Substitutions in a nanobody designed against a transcriptional repressor

The starting design was a 114-residue nanobody, modelled against helices and adjoining loops of a transcriptional repressor from a Candidatus Aminicenantes bacterium.

Target sequence: MKRKELVLQKIRETGFRLTPQRLAIVEYLIGNREHPSVEKIYSDLKPKYPMLSLSTVYNTVKVLKAIGEIQELTISEDRVYLEPNLQPHYHFLCLECGRIYDIWPEGEMLPTRINGHEVRQVQVYYYGVCANCQKKSKAAS

Starting nanobody: QVQLQESGGGLVQAGGSLRLSCAASGSSGFIPLMGWYRQAPGKQREFVAISISGLIQYAGSVKGRFTISRDNAKNTVYLQMNSLEPEDTAVYYCNVWHRGERYWGQGTQVTVSA

Predicted complex (target, then binder):
């Protein structure tokens, strides 16, 4: 069964009704590599679904989080970005263009314990200037 | 791990009311999705209601008669059941989803007599 169908089945098990709008949000998110915000999902889907509300997007995201199918990135102070790929990895935010890049560690990920504390999640955020923006800055000078 | 404790079941006459409660313990945080299911004798367990902060949904058979609510400070979900019918007779189960895992209570019996 494809991951999207497994996610939809899991949502149905919660009793959360999958309207066309909610289905579109799930399909937008699962497999997405662009780290969209709730606002981005809303603006991209609104033209096709004129009755779509921000609250519908938020509620669908809440369900996906609760069933363990996405996580939130708090890499920026002004909004929350969404990561549907739960394979452990890190993120880089370009301070010039605002793009978020996946960073795949080459070694082992987190231990499950640190100093007697149970580790349940780790987020690593890098901040800087991406290679593309460095090229643009060099070309402009 | 999350532990669930249901209460409030019992025997009631048709047309009567009951209020079920389910307290979640073993977690020190907000539980975003809490709900109720029921299983009548000889039938499969079926959805009754869910509560996510800002969203409530009901099964069609109970809409207008049952009201789900919650106390987030106590991680407790409630089911107010009004206008009870004999067909509402079942074991009622609390259900939560927390950090990708699903948890069930032991159930509480609701019996509605004609």
């Amino acid at each position: 069964m494809k991951r999207k169908e497994l996610v939809l089945q899991k949502i149905r098990e919660t009793g959360f009704r999958l309207t066309p709008q909610r289905l579109a949000i799930v399909e937008y998110l699962i497999g997405n590599r662009e780290h969209p915000s709730v606002e981005k999902i809303y603006s991209d889907l609104k033209p096709k679904y004129p009755m779509l509300s921000l609250s519908t997007v938020y509620n669908t995201v809440k369900v996906l989080k609760a069933i363990g199918e996405i996580q939130e990135l708090t890499i920026s102070e002004d909004r929350v970005y969404l990561e549907p790929n739960l394979q452990p990895h890190y993120h880089f935010l370009c301070l010039e263009c605002g793009r978020i890049y996946d960073i795949w560690p080459e070694g082992e990920m987190l231990p499950t314990r640190i100093n007697g504390h149970e580790v349940r999640q780790v987020q690593v955020y890098y901040y800087g200037v991406c290679a593309n923006c460095q090229k643009k800055s060099k070309a402009a000078s | 791990q999350v532990q669930l404790q249901e209460s409030g079941g019992g025997l009631v006459q048709a047309g009567g009311s009951l209020r079920l409660s389910c307290a979640a313990s073993g977690s020190s945080g907000f539980i975003p999705l809490m709900g109720w299911y029921r299983q009548a004798p000889g039938k499969q367990r079926e959805f009754v209601a869910i509560s996510i902060s800002g969203l409530i949904q009901y099964a069609g058979s109970v809409k207008g008669r049952f009201t789900i609510s919650r106390d987030n400070a106590k991680n407790t979900v409630y089911l107010q059941m009004n206008s009870l019918e004999p067909e509402d007779t079942a074991v009622y189960y609390c259900n939560v989803w927390h950090r990708g895992e699903r948890y069930w209570g032991q159930g509480t019996q609701v019996t509605v007599s004609a």

All structures and binding effects here were computed, not measured. Numbering is sequential along each chain, with no antibody scheme, and residues belong to the nanobody unless marked as the target's.

In CDR1, Leu33 lay against target Thr14 and Ala66. In CDR2, Ile50, Ile52 and Leu55 met target Thr14, Val63 and Phe16 respectively, while Gln57 hydrogen-bonded to target Arg22 and nearby loop backbone. In CDR3, Trp97 rested on target Lys10, Thr14, Ala66 and Ile67. Each variant was made from the template, meaning the best design up to that point.

Changing Ile52 to Val, Ser53 to Gly and Gln57 to Glu helped predicted binding. Val52 touched target Lys62 as well as Val63, while position 53 lost its backbone hydrogen bond to that lysine. Glu57 formed a salt bridge with target Arg22, plausibly suiting its positive charge better than a neutral amide had. All three substitutions were carried forward, their separate contributions unknown.

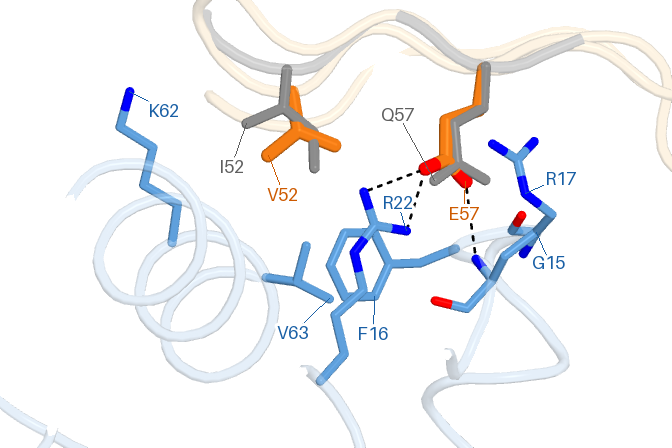
Gln57 to Glu and Ile52 to Val, with old side chains gray, new ones orange, and target Arg17, Arg22, Lys62 and Val63 blue. These views use one predicted model apiece and draw its polar contacts as dashes; the text counts only contacts that most of the models share.

When Glu57 to Leu, Tyr58 to Arg and Gly100 to Trp were introduced, predicted binding weakened sharply. No reliable pose emerged, so explanations are tentative. Leucine could not keep the salt bridge, and tryptophan may have been too bulky where glycine had skimmed target Ala66 through Gly68. The template stood.

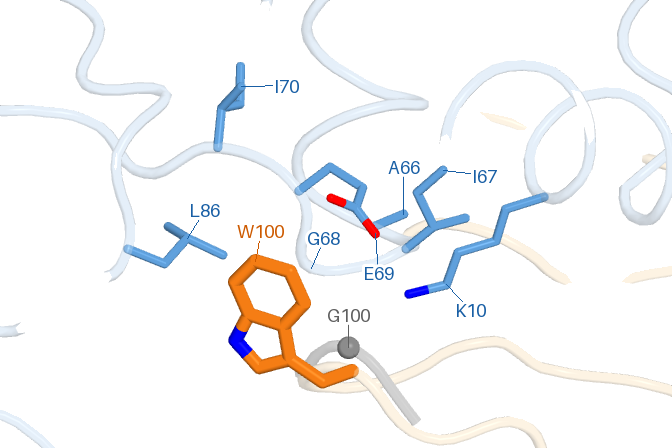
Gly100 to Trp, laid onto the template's pose near target Ala66, Ile67 and Gly68.

With Gly53 to Asn, Leu55 to Ile and Gly100 to Asp, modelled binding suffered. Asn53 gained a backbone hydrogen bond to target Lys62, but Val52 lost that lysine, and position 55 shifted toward it from target Phe16. The new bond apparently did not offset the other changes, and none was kept.

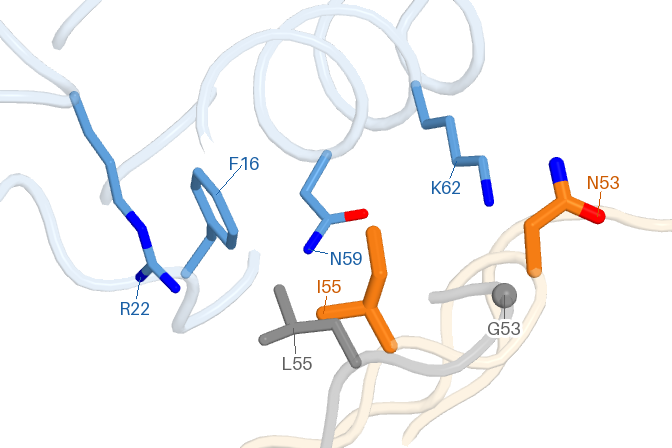
Leu55 to Ile and Gly53 to Asn, with target Phe16, Asn59 and Lys62.

The variant with Leu33 to Tyr and Leu55 to Ile was predicted to bind worse and was dropped. Tyr33 hydrogen-bonded to the backbone of target Thr14 but left target Ala66, while Tyr37 and Glu57 lost bonds to the target's backbone. Ile55 kept leucine's partners. Either the larger ring or the altered branching may have nudged the interface out of register.

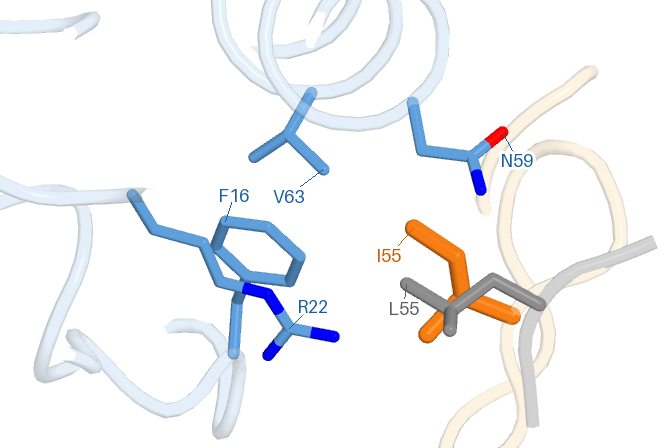
Leu55 to Ile beside target Phe16 and Asn59.

Changing Ile50 to Ala and Gly100 to Ile hurt predicted binding, leaving the template unchanged. Ala50 still touched target Phe16, and Ile100 settled against target Gly68. Elsewhere, however, Val52 lost target Val63 and Glu57 lost its salt bridge, suggesting that these changes in size shifted how the nanobody sat.

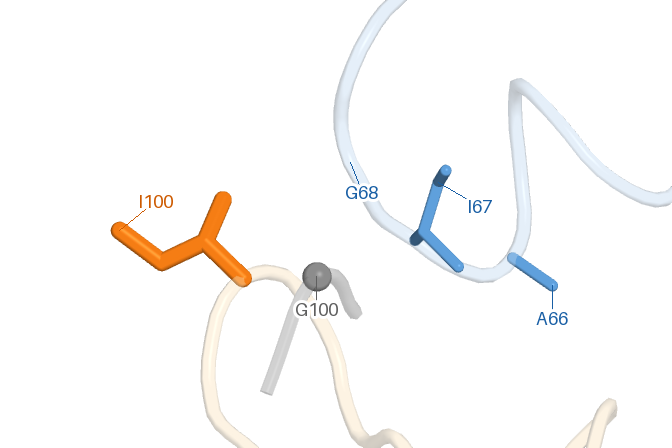
Gly100 to Ile near target Ala66, Ile67 and Gly68.

When Leu33 to Pro and Val52 to Ile were introduced, computed binding weakened greatly, and the pair was discarded. The complex could not be modelled with confidence. Isoleucine had fitted at 52 in the starting design, whereas proline restricts the backbone and might have distorted CDR1, but neither was tested alone.

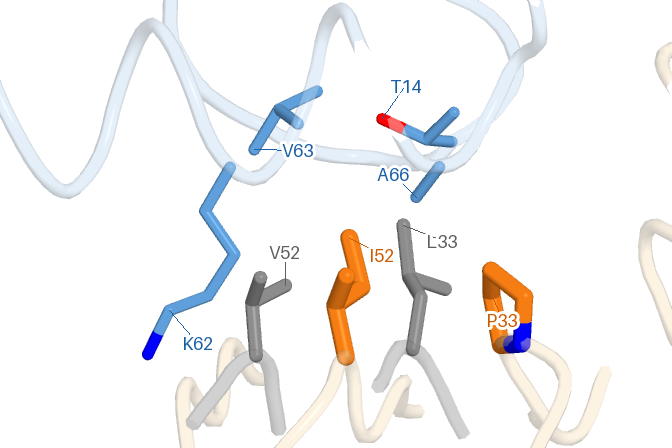
Val52 to Ile and Leu33 to Pro, with target Thr14, Lys62, Val63 and Ala66.

With Pro32 to Met and Gly54 to Thr, predicted binding improved. Position 32 moved from target Ala66 to target Lys62, which Val52 released, while Thr54 made no lasting contact. Leu33 gained target Val63, and Arg99 no longer sat near the like charge of target Arg120. The benefit may therefore have been partly indirect. Both substitutions entered the template.

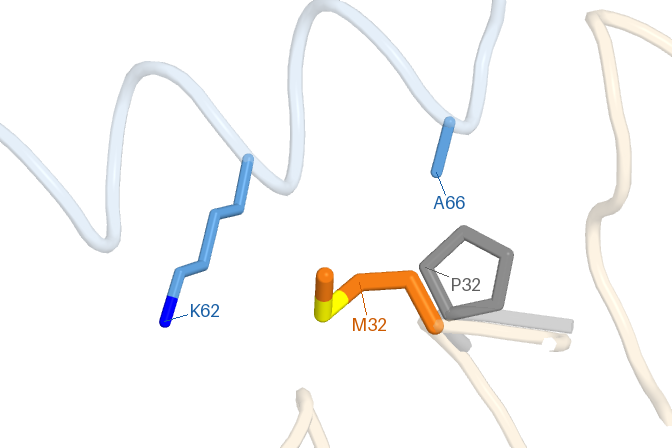
Pro32 to Met beside target Lys62 and Ala66.

The variant with Met32 to Asp and Leu55 to Ala was predicted to bind better and became the template. Asp32 added a salt bridge to target Lys62. Ala55 gave up target Phe16, but Val52 now reached both that ring and the lysine, and Thr54 gained a backbone hydrogen bond to target Asn59. Charge pairing and a closer fit of CDR2 plausibly outweighed the loss of Glu57's bond to the backbone of target Arg17.

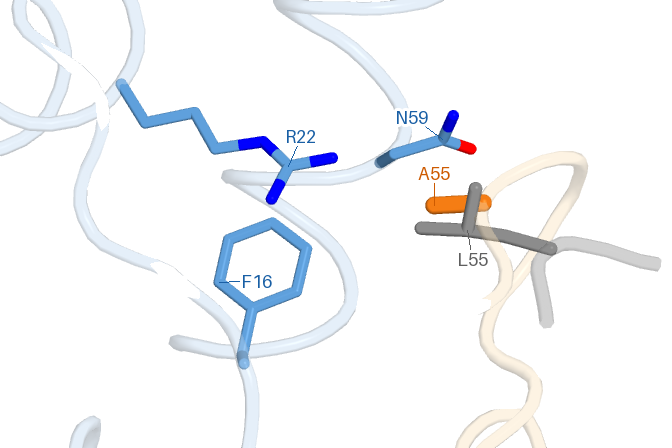
Leu55 to Ala, with target Phe16, Arg22 and Asn59.

Changing Ile50 to Pro, Gly53 to Asn and Glu57 to Arg hurt predicted binding badly and gave no dependable pose. In the template, which stayed, Ile50 covered target Thr14 through Phe16, and Glu57 paired with target Arg17 and Arg22. Arginine there would probably be repelled, and proline could have disturbed the strand leading into the loop.

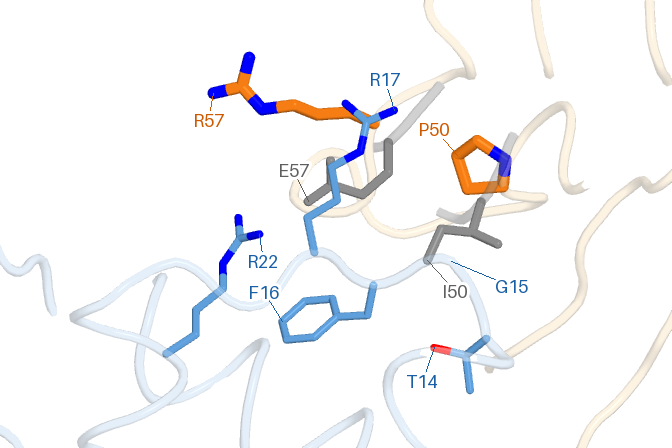
Glu57 to Arg and Ile50 to Pro, with target Thr14 through Arg17 and Arg22.

When Leu33 to Lys and Gly100 to Arg were introduced, modelled binding fell steeply, and neither was retained. The nanobody's placement was uncertain. Lysine may have buried a charge against target Val63 and Ala66, while arginine may have disrupted the backbone hydrogen bond that Gly100 made with that alanine.

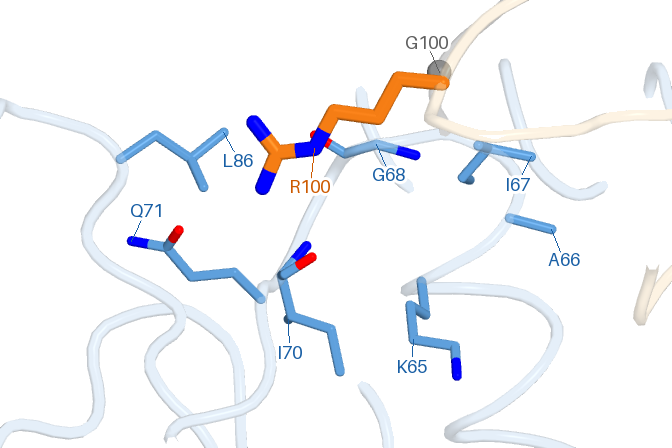
Gly100 to Arg, laid onto the template's pose near target Lys65 through Gly68.

With Glu57 to Asp and Arg99 to Lys, predicted binding was essentially unaffected. The shorter acid still formed a salt bridge with target Arg22, and Lys99 preserved a backbone-to-backbone hydrogen bond with target Ala66. Both substitutions conserved charge, which may explain the tolerance, but neither was adopted.

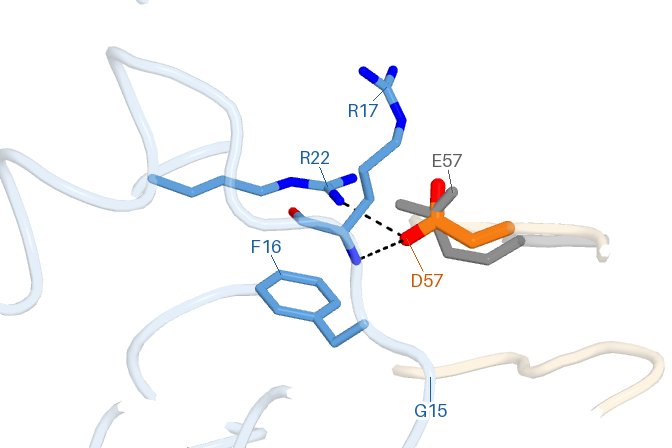
Glu57 to Asp beside target Arg17 and Arg22.

The variant with Ala55 to Ser and Glu101 to Asp was expected to bind about the same. Ser55 added a hydrogen bond to target Asn59, while position 101 stayed at the fringe. A new hydrogen bond often does little more than replace one to water, as perhaps happened here. The template was retained.

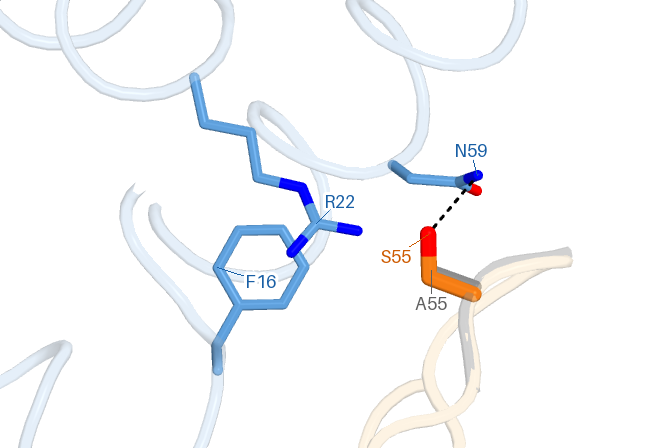
Ala55 to Ser, with target Phe16, Arg22 and Asn59.

Changing Ile50 to Tyr and Gly53 to Thr greatly hurt computed binding. Thr53 gained contacts with target Tyr58, Asn59 and Lys62, but Tyr50 lost target Thr14, Asp32 lost its salt bridge, and Leu33 left target Ala66. Added bulk in CDR2 may have levered CDR1 away, and the variant was set aside.

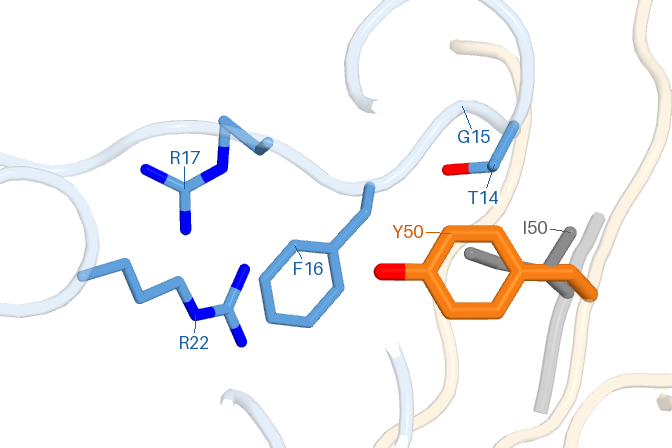
Ile50 to Tyr near target Thr14, Gly15 and Phe16.

When His98 to Glu and Arg99 to Asn were introduced, predicted binding stayed about the same, so the template remained. Position 98 only grazed target Ala66 before and after, and Asn99 kept the backbone bond to it. As with lysine earlier, the side chain at 99 seemed to matter little.

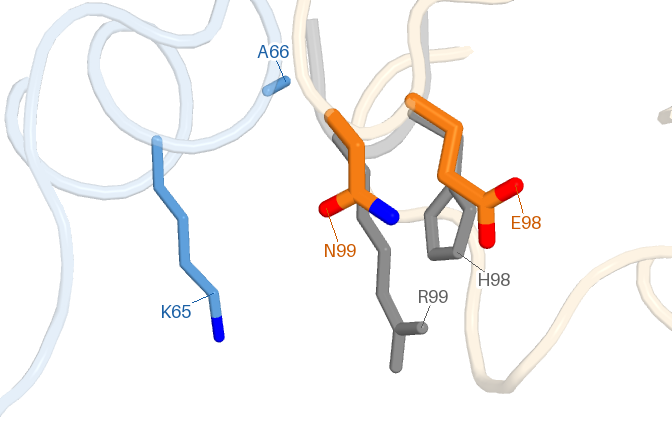
Arg99 to Asn and His98 to Glu, with target Lys65 and Ala66.

With Asp32 to Asn, Gly53 to Leu and Thr54 to Ile, modelled binding suffered. Asn32 and Leu53 both touched target Lys62, but the salt bridge was gone. Ile54 lost threonine's hydrogen bonds to target Asn59, and Arg99 lost its bond to target Ala66. Nonpolar contact seemed a poor exchange for these polar pairings, and nothing was carried forward.

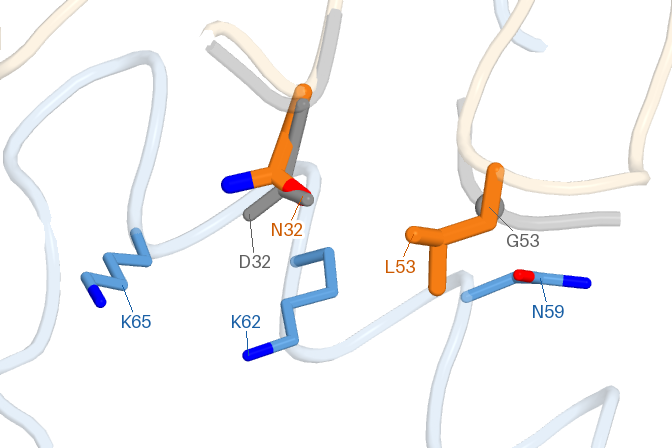
Asp32 to Asn and Gly53 to Leu, with target Asn59, Lys62 and Lys65.

The variant with Val52 to Met and Thr54 to Ser was predicted to bind worse and was not kept. Met52 and Ile50 both lost target Phe16, and Asp32 no longer nestled against target Lys62. Ser54 retained the side-chain hydrogen bond to target Asn59 but not the backbone one. Together, the substitutions apparently loosened the fit.

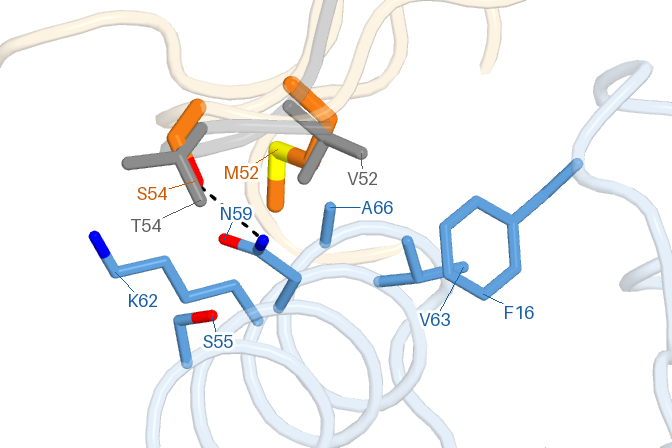
Val52 to Met and Thr54 to Ser, with target Phe16, Asn59, Lys62 and Val63.

The best design overall was the template established by Met32 to Asp and Leu55 to Ala. It was predicted to bind far better than the start, with a confidently modelled interface. Its net substitutions were Pro32 to Asp, Ile52 to Val, Ser53 to Gly, Gly54 to Thr, Leu55 to Ala and Gln57 to Glu.

Final nanobody: QVQLQESGGGLVQAGGSLRLSCAASGSSGFIDLMGWYRQAPGKQREFVAISVGTAIEYAGSVKGRFTISRDNAKNTVYLQMNSLEPEDTAVYYCNVWHRGERYWGQGTQVTVSA

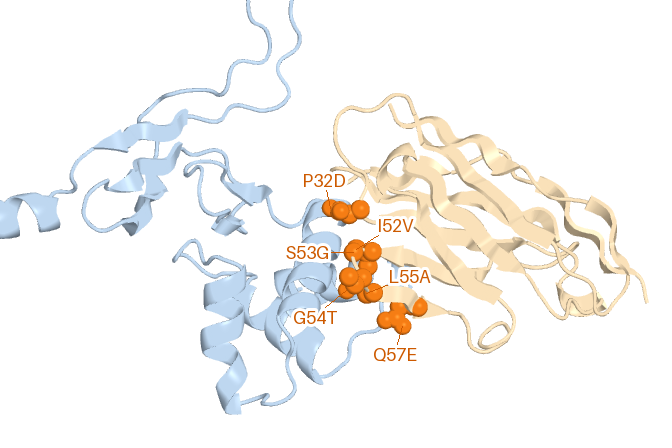
The whole final complex, with the target pale blue, the nanobody pale orange, and side chains that differ from the start as orange spheres.

For this target, the predictions favor a nonpolar center flanked by acids. Leu33, Ile50, Val52 and Trp97 cover the patch around target Thr14, Phe16, Val63 and Ala66. Asp32 pairs with target Lys62, and either Glu or Asp at 57 with target Arg22. The favored CDR2 is compact, with Gly53, Ala or Ser at 55, and Thr54 hydrogen-bonding to target Asn59. The backbone at 99 and 100 holds target Ala66, while Tyr37 and Arg102 hold the backbone of target Glu13.

The predictions disfavor removing either acid, enlarging Gly53 or Gly100, and placing proline or a large ring at 33 or 50, or a positive charge at 33. Because substitutions always came in groups, each of these preferences remains an inference.